Interviewer: What is the starting design, and how does it sit on its target, a DUF1579 domain-containing protein from Methanosarcina?

The target sequence is: MMLYSDVFMQERKVKVMDFTGEWHIYEMEQWDEDYFNMDVQAYIMIEPDNMGHFQFGLVYGDIDGRIVEYADGKRFEFTFEGNEECDHVFGSGWVKIKEKDVLEGEFRFHLGDSSTFLAMRAK

The starting binder is: QLAKMLKKLAYLLKELAKAQNEVAASGGHASTKQRARVQKLQAKIRKQIRKVRAEQKQQAKKKKKQ

Co-folded model of the target and the binder:
Amino acid sequence: MMLYSDVFMQERKVKVMDFTGEWHIYEMEQWDEDYFNMDVQAYIMIEPDNMGHFQFGLVYGDIDGRIVEYADGKRFEFTFEGNEECDHVFGSGWVKIKEKDVLEGEFRFHLGDSSTFLAMRAK
Amino acid sequence: QLAKMLKKLAYLLKELAKAQNEVAASGGHASTKQRARVQKLQAKIRKQIRKVRAEQKQQAKKKKKQ
């Protein structure tokens, strides 16, 4: 009982700590800080059930993703759907852990712009 | 909402000015990429102006109902 359930709980905690939580976006390839922080402090939130949401500029998006294993490490790959002001937007993206408490990723809007980004875990 | 739309419009106008200055500095040798950037920004600005005008109409309707 104790040993098997403890191993299972530790494995879930590691996955939660890898991507889960709130990450503050501090750099984007396509946009400067004046734009991406214009409404709220830009962020991406990843939840334990591989759902989430993000905001930057005037964009809000809901995330549906999954963890994918690559030879060089894990990525959280996702699609998103939401709005920019009154316009519907959707697309895809990915994130990976670049280093401790630093997330690297990309947003790719369907028929729109794409941008890489860097984010730091919120405290 | 109107304030956020105007703030985005101001940002787009600033970016257009930067892109137009890059084309001018090229002395007629601007790349396809530089010209496309200008055109893309102009389209975004036209769209943003339409959004602002629609929001102003909506706010004027709310004032009349009061």

Designer: It is a 66-residue minibinder whose two lysine-rich helices face an acidic patch made largely of loops. All structures and outcomes here come from comparing computer predictions, not from measurement.

On helix 1, K4 forms a salt bridge with target D39, K8 with target E84 and E85, and K14 with target D34. Binder K7 holds target M38, Y11 rests against target D32 and Y35, and E15 sits near the like charge of target D32. On helix 2, K40 and K44 pair with target D113, while K47, Q48 and K51 cover target E85 and D87.

Interviewer: The first round makes A to P at position 30 and E to M at position 55. What happens?

Designer: The ranking is about level, so the start remains the current lead. Binder position 30 is in the connecting loop and 55 is on helix 2, and neither has a steady contact with the target before or after.

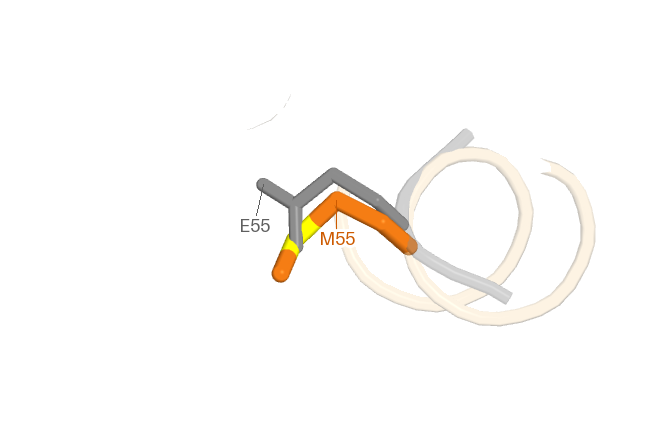
E to M at position 55, with the old side chain gray and the new one orange; target residues, blue in close-ups, are too distant to appear. Each close-up shows one of several predicted models, with close polar atoms joined by dashes; the description keeps to bonds found in a majority of the models.

Interviewer: What about M to H at position 5 with K to I at position 7?

Designer: That scores below the current lead. Binder M5 only grazes target E85, but K7 lies against target M38 and hydrogen-bonds to its backbone, which an isoleucine side chain cannot do. That may be the cost, though the variant has no reliable placement to inspect.

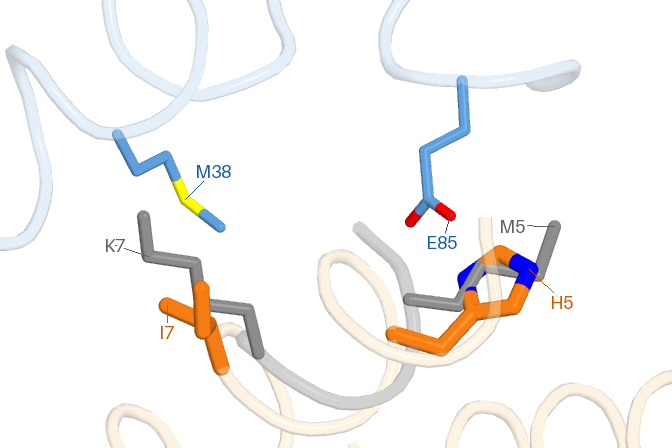
K to I at position 7 and M to H at position 5, beside target M38 and E85.

Interviewer: And M to H at position 5 with K to E at position 7?

Designer: Computed binding goes down, and the pose is uncertain. Glutamate would give up the lysine's hydrogen bond and bring negative charge to an acidic surface. Since both variants carry H5, the histidine could also be responsible.

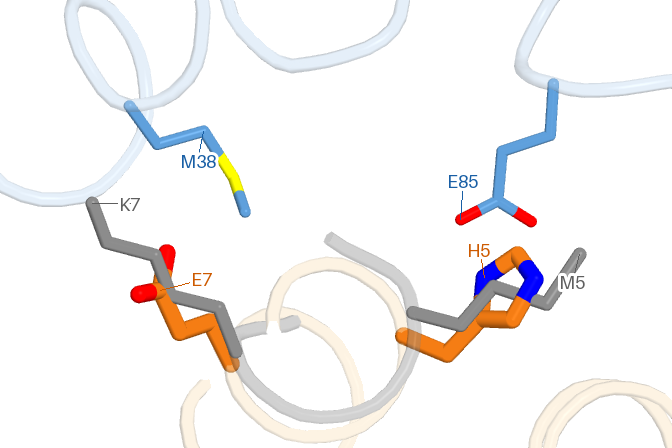
K to E at position 7 and M to H at position 5, beside target M38 and E85.

Interviewer: Next is K to Y at position 14 with Q to R at position 48.

Designer: It ranks lower, without a dependable pose. Tyrosine cannot keep the salt bridge from binder K14 to target D34. Arginine might seem a good replacement for Q48, which hydrogen-bonds to target E85, but its own effect cannot be separated.

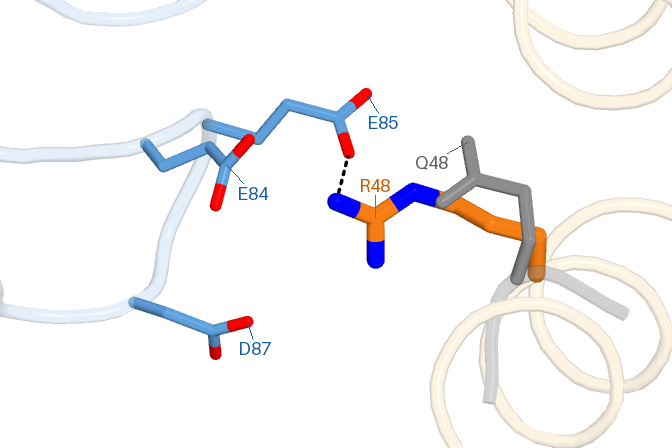
Q to R at position 48, with target E84, E85 and D87.

Interviewer: How does K to M at both positions 18 and 47 fare?

Designer: Predicted affinity decreases. Binder K18 only brushes target D32, whereas K47 forms a salt bridge with target D87. Methionine has similar reach without the charge, so lost attraction is plausible, although the new contacts are unresolved.

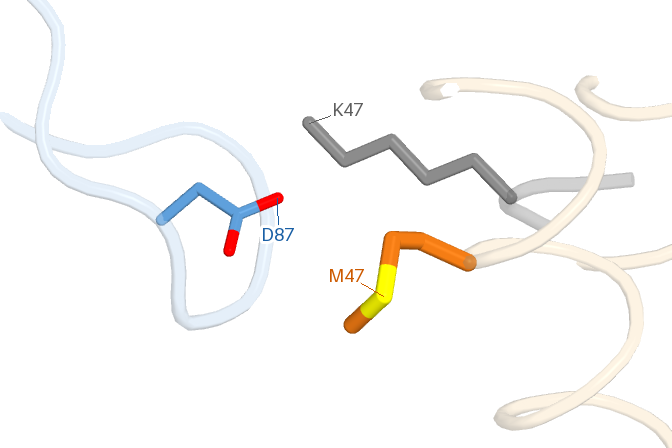
K to M at position 47, near target D87.

Interviewer: What comes of Y to I at position 11 with K to M at position 40?

Designer: The pair scores below the current lead and cannot be placed with confidence. It removes both the binder ring lying against target D32 and Y35 and a salt bridge to target D113. Either loss could matter.

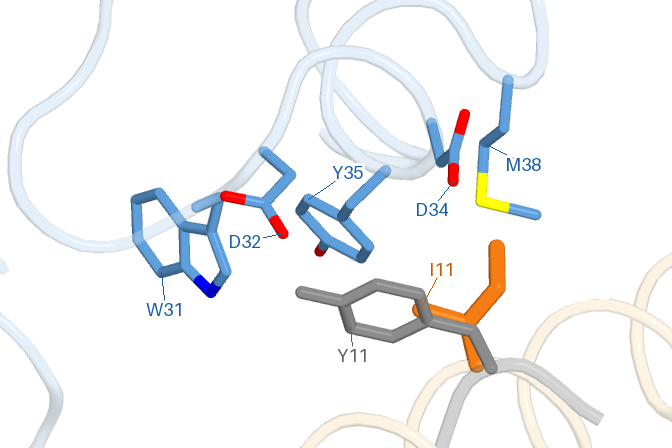
Y to I at position 11, among target W31, D32, D34, Y35 and M38.

Interviewer: Suppose Y to I at position 11 comes with K to R at position 44.

Designer: This ranks lower too, so the start is still the current lead. Arginine could in principle keep the salt bridge to target D113, which casts suspicion on binder I11, but there is no trustworthy pose to check.

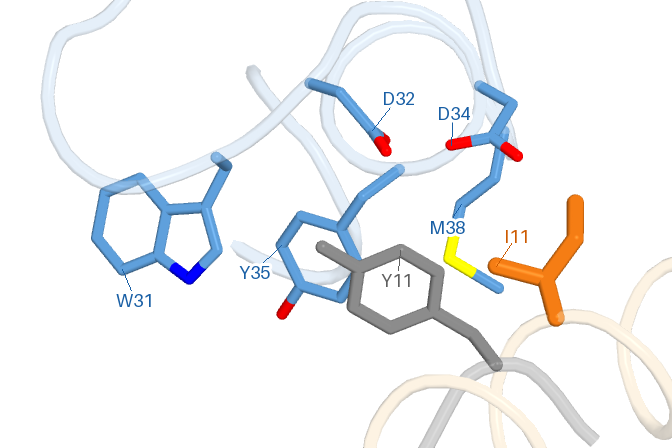
Y to I at position 11, with target residues including D32, Y35 and M38.

Interviewer: And Y to I at position 11 with E to M at position 15?

Designer: Computed binding goes up sharply, and this becomes the current lead. Binder I11 nestles against target D34, Y35 and M38. One helical turn along, M15 replaces the glutamate near target D32 and lies across target W31, D32 and Y35. Elsewhere, binder K8 gains contact with target M38, L12 meets target Y35, and R37 hydrogen-bonds to the backbone of target Q30.

My inference is that removing charge repulsion and supplying a nonpolar surface lets helix 1 settle against the target's aromatic residues. I11 brings no gain with its earlier partners, and M15 is not seen alone, so the credit belongs to the pair.

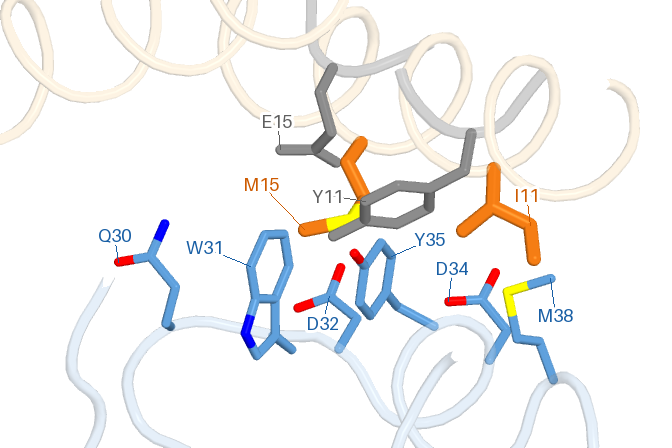
Y to I at position 11 and E to M at position 15, with target Q30, W31, D32, D34, Y35 and M38.

Interviewer: From there, what do I to V at position 11 and M to L at position 15 do?

Designer: Predicted affinity decreases steeply, and no clear pose emerges. Valine is shorter than isoleucine, and leucine is branched where methionine is slender and flexible. The patch around target Y35 seems to need a particular shape as well as nonpolar character.

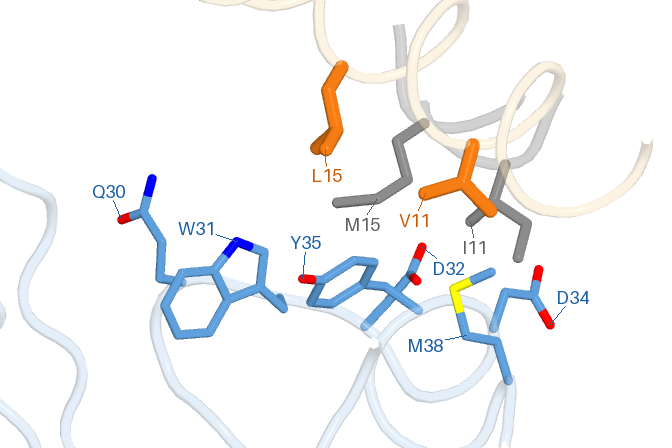
I to V at position 11 and M to L at position 15, with target residues including W31, Y35 and M38.

Interviewer: How about K to R at both positions 44 and 64?

Designer: It scores about the same and is not carried forward. Like the lysine in the current lead, binder R44 leans on target W31 and pairs with target D113. It adds a hydrogen bond to target Q30, with no evident benefit. Binder position 64 has no lasting contact either way.

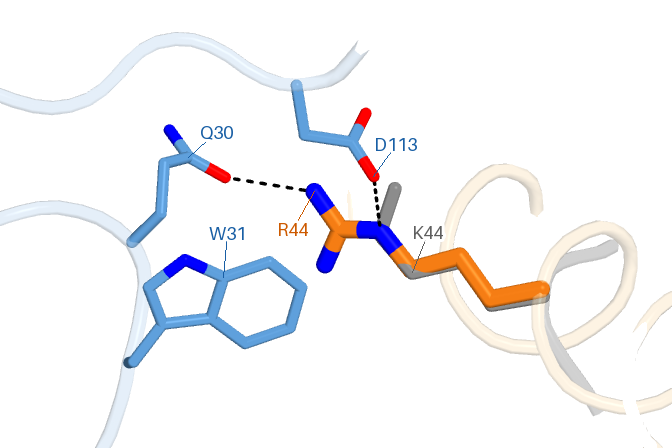
K to R at position 44, with target Q30, W31 and D113.

Interviewer: Then comes R to K at position 37 with K to W at position 44.

Designer: That ranks lower, and the binder shifts. Its W44 lies against target L58, E84 and E85 and hydrogen-bonds to target D87, leaving the lysine's former partners. Binder K37 pairs with target D113 in place of the backbone bond to target Q30. Other contacts form, but binder K7 loses target M38 and K4 loses target L58. The bulky ring may favor a placement that costs helix 1 some of its hold.

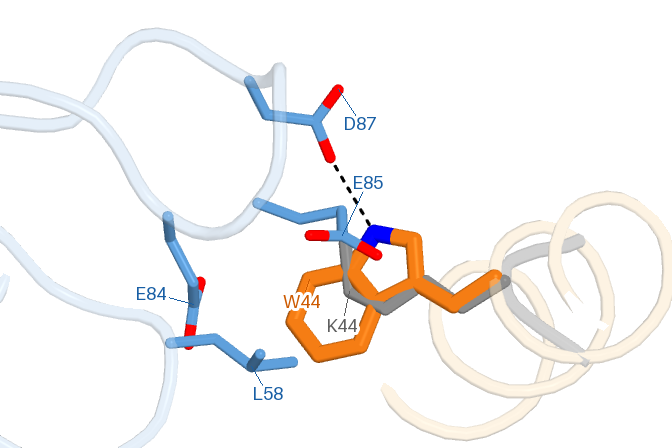
K to W at position 44, with the old binder laid onto the new pose near target L58, E84, E85 and D87.

Interviewer: What follows from M to F at position 5 and K to Y at position 7?

Designer: The variant scores far below the current lead. Binder F5 finds no steady partner, and Y7 only skims target M38, without the backbone hydrogen bond. The pose moves, with binder K8 gaining target D39 but losing target Y35 and E84. The new salt bridges apparently do not make up for the original fit.

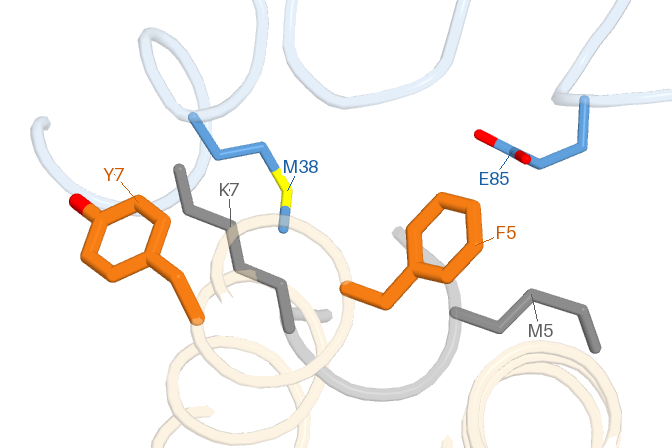
K to Y at position 7 and M to F at position 5, beside target M38 and E85.

Interviewer: And K to N at position 4 with M to G at position 5?

Designer: Computed binding goes down a long way, leaving the placement uncertain. Binder K4 lies along target L58 and pairs with target D39, and asparagine lacks both its length and its charge. Glycine may also loosen the helix.

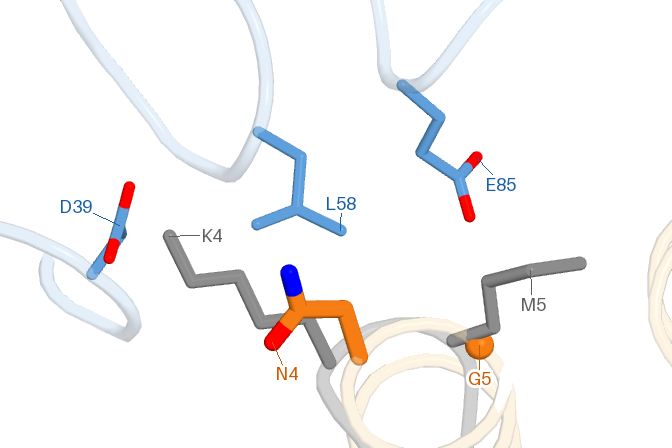
K to N at position 4 and M to G at position 5, laid onto the earlier pose near target D39, L58 and E85.

Interviewer: What about L to E at position 12 with K to Y at position 44?

Designer: It ranks far lower, with no convincing pose. Binder L12 touches target Y35, so glutamate would put a charge into a nonpolar contact. Tyrosine would also forfeit the salt bridge from binder K44 to target D113.

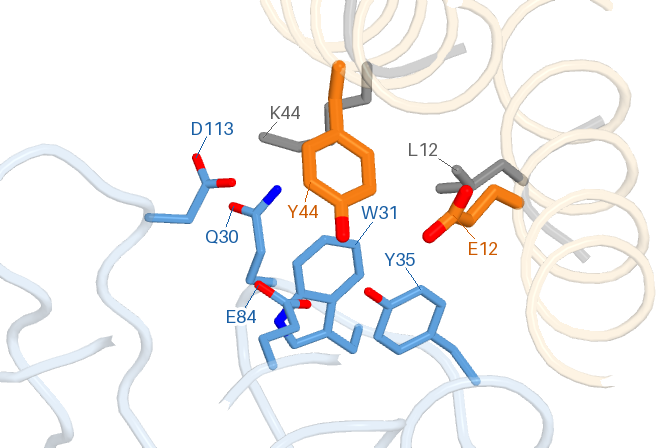
K to Y at position 44 and L to E at position 12, laid onto the earlier pose near target Q30, W31, Y35, E84 and D113.

Interviewer: How does K to H at position 44 do with E to M at position 55?

Designer: Predicted affinity increases, and both edits join the current lead. Binder H44 stays against target W31 and meets target D113 through a hydrogen bond instead of a salt bridge. A compact polar ring may suit that spot between an aromatic and an acid. Binder M55 makes no steady contact, though it removes a negative charge. Its neutral showing in the first round points toward H44, but neither edit is isolated.

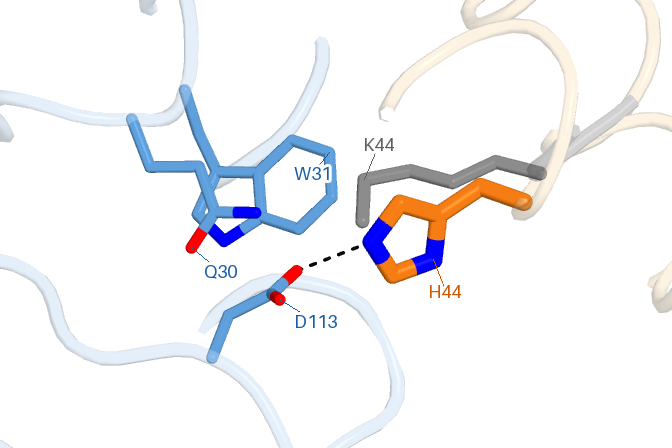
K to H at position 44, with target Q30, W31 and D113.

Interviewer: Next is K to R at position 8 with L to E at position 12.

Designer: That scores far below the current lead, and its pose is unresolved. Binder K8 runs along target Y35, M38 and L58 and pairs with target E84 and E85, a setting that arginine's broader tip might not fit. Binder L12 now touches both W31 and Y35 on the target. Glutamate there features in both this large drop and an earlier one, making it a suspect.

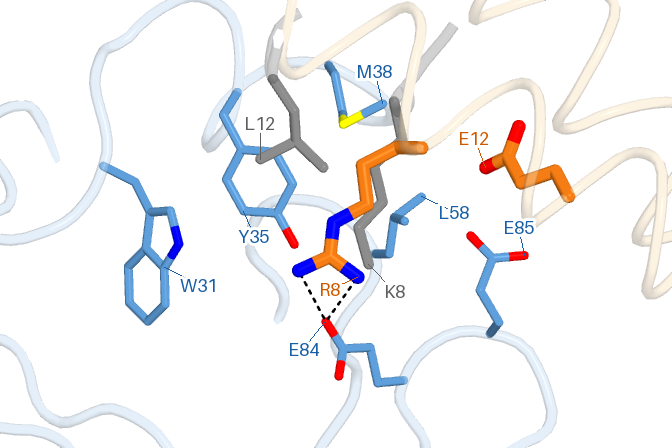
K to R at position 8 and L to E at position 12, with target W31, Y35, M38, L58, E84 and E85.

Interviewer: What do K to Y at position 4 and M to Q at position 5 give?

Designer: A large decrease in predicted affinity. Binder Y4 hydrogen-bonds to target D39 and the backbone of target M38, but the salt bridge is gone, and Q5 has no stable partner. Binder K8 also loses target L58, while Q48 and K51 lose their bonds to target E85, so the disturbance reaches both helices.

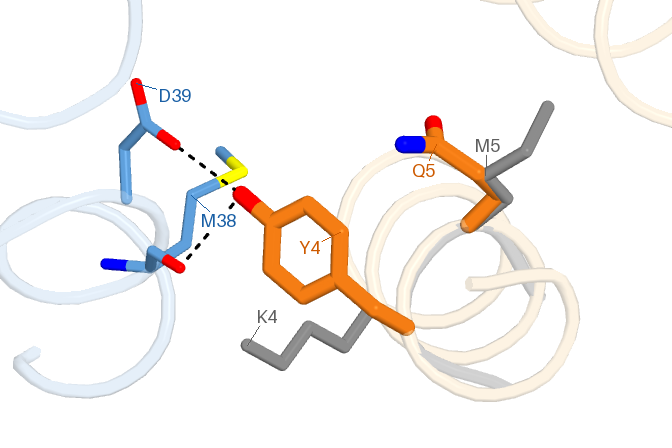
K to Y at position 4 and M to Q at position 5, with the old binder laid onto the new pose near target M38 and D39.

Interviewer: And K to E at position 14 with L to V at position 41?

Designer: Computed binding goes down heavily, with no reliable placement. Glutamate would turn the attraction between binder K14 and target D34 into repulsion. That seems the likelier cause, since binder L41 hardly reaches target W31, though valine is also less favorable in a helix.

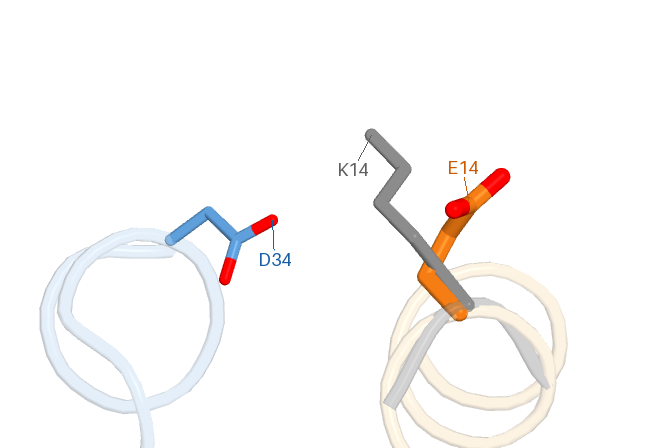
K to E at position 14, laid onto the earlier pose beside target D34.

Interviewer: Which design comes out best overall?

Designer: The one carrying Y to I at position 11, E to M at position 15, K to H at position 44 and E to M at position 55. It ranks far higher than the start, and its interface is predicted with confidence.

Its sequence is: QLAKMLKKLAILLKMLAKAQNEVAASGGHASTKQRARVQKLQAHIRKQIRKVRAMQKQQAKKKKKQ

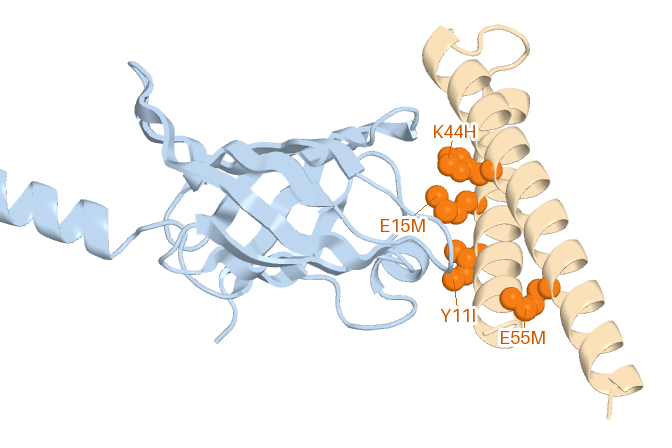
The whole final complex, with the target pale blue, the binder pale orange and the side chains that differ from the start as orange spheres.

Interviewer: So what does this target want from a binder?

Designer: The predictions favor a closely fitted nonpolar patch surrounded by positive charge. Binder I11, L12 and M15 cover target W31, Y35 and M38. Lysines at binder positions 4, 7 and 8 use their long chains for packing and their tips for polar bonds, while K14 and K18 pair with target D34 and D32. On helix 2, they favor a compact polar ring at 44 beside target W31 and D113, with R37 reaching the backbone of target Q30, and Q48 and K51 holding target E85.

They disfavor acidic residues on the binding face of helix 1, replacing its lysines, trading I11 and M15 for valine and leucine, and large aromatics at 44. Because the edits come in pairs, these preferences are firmer for the combinations than for any single residue.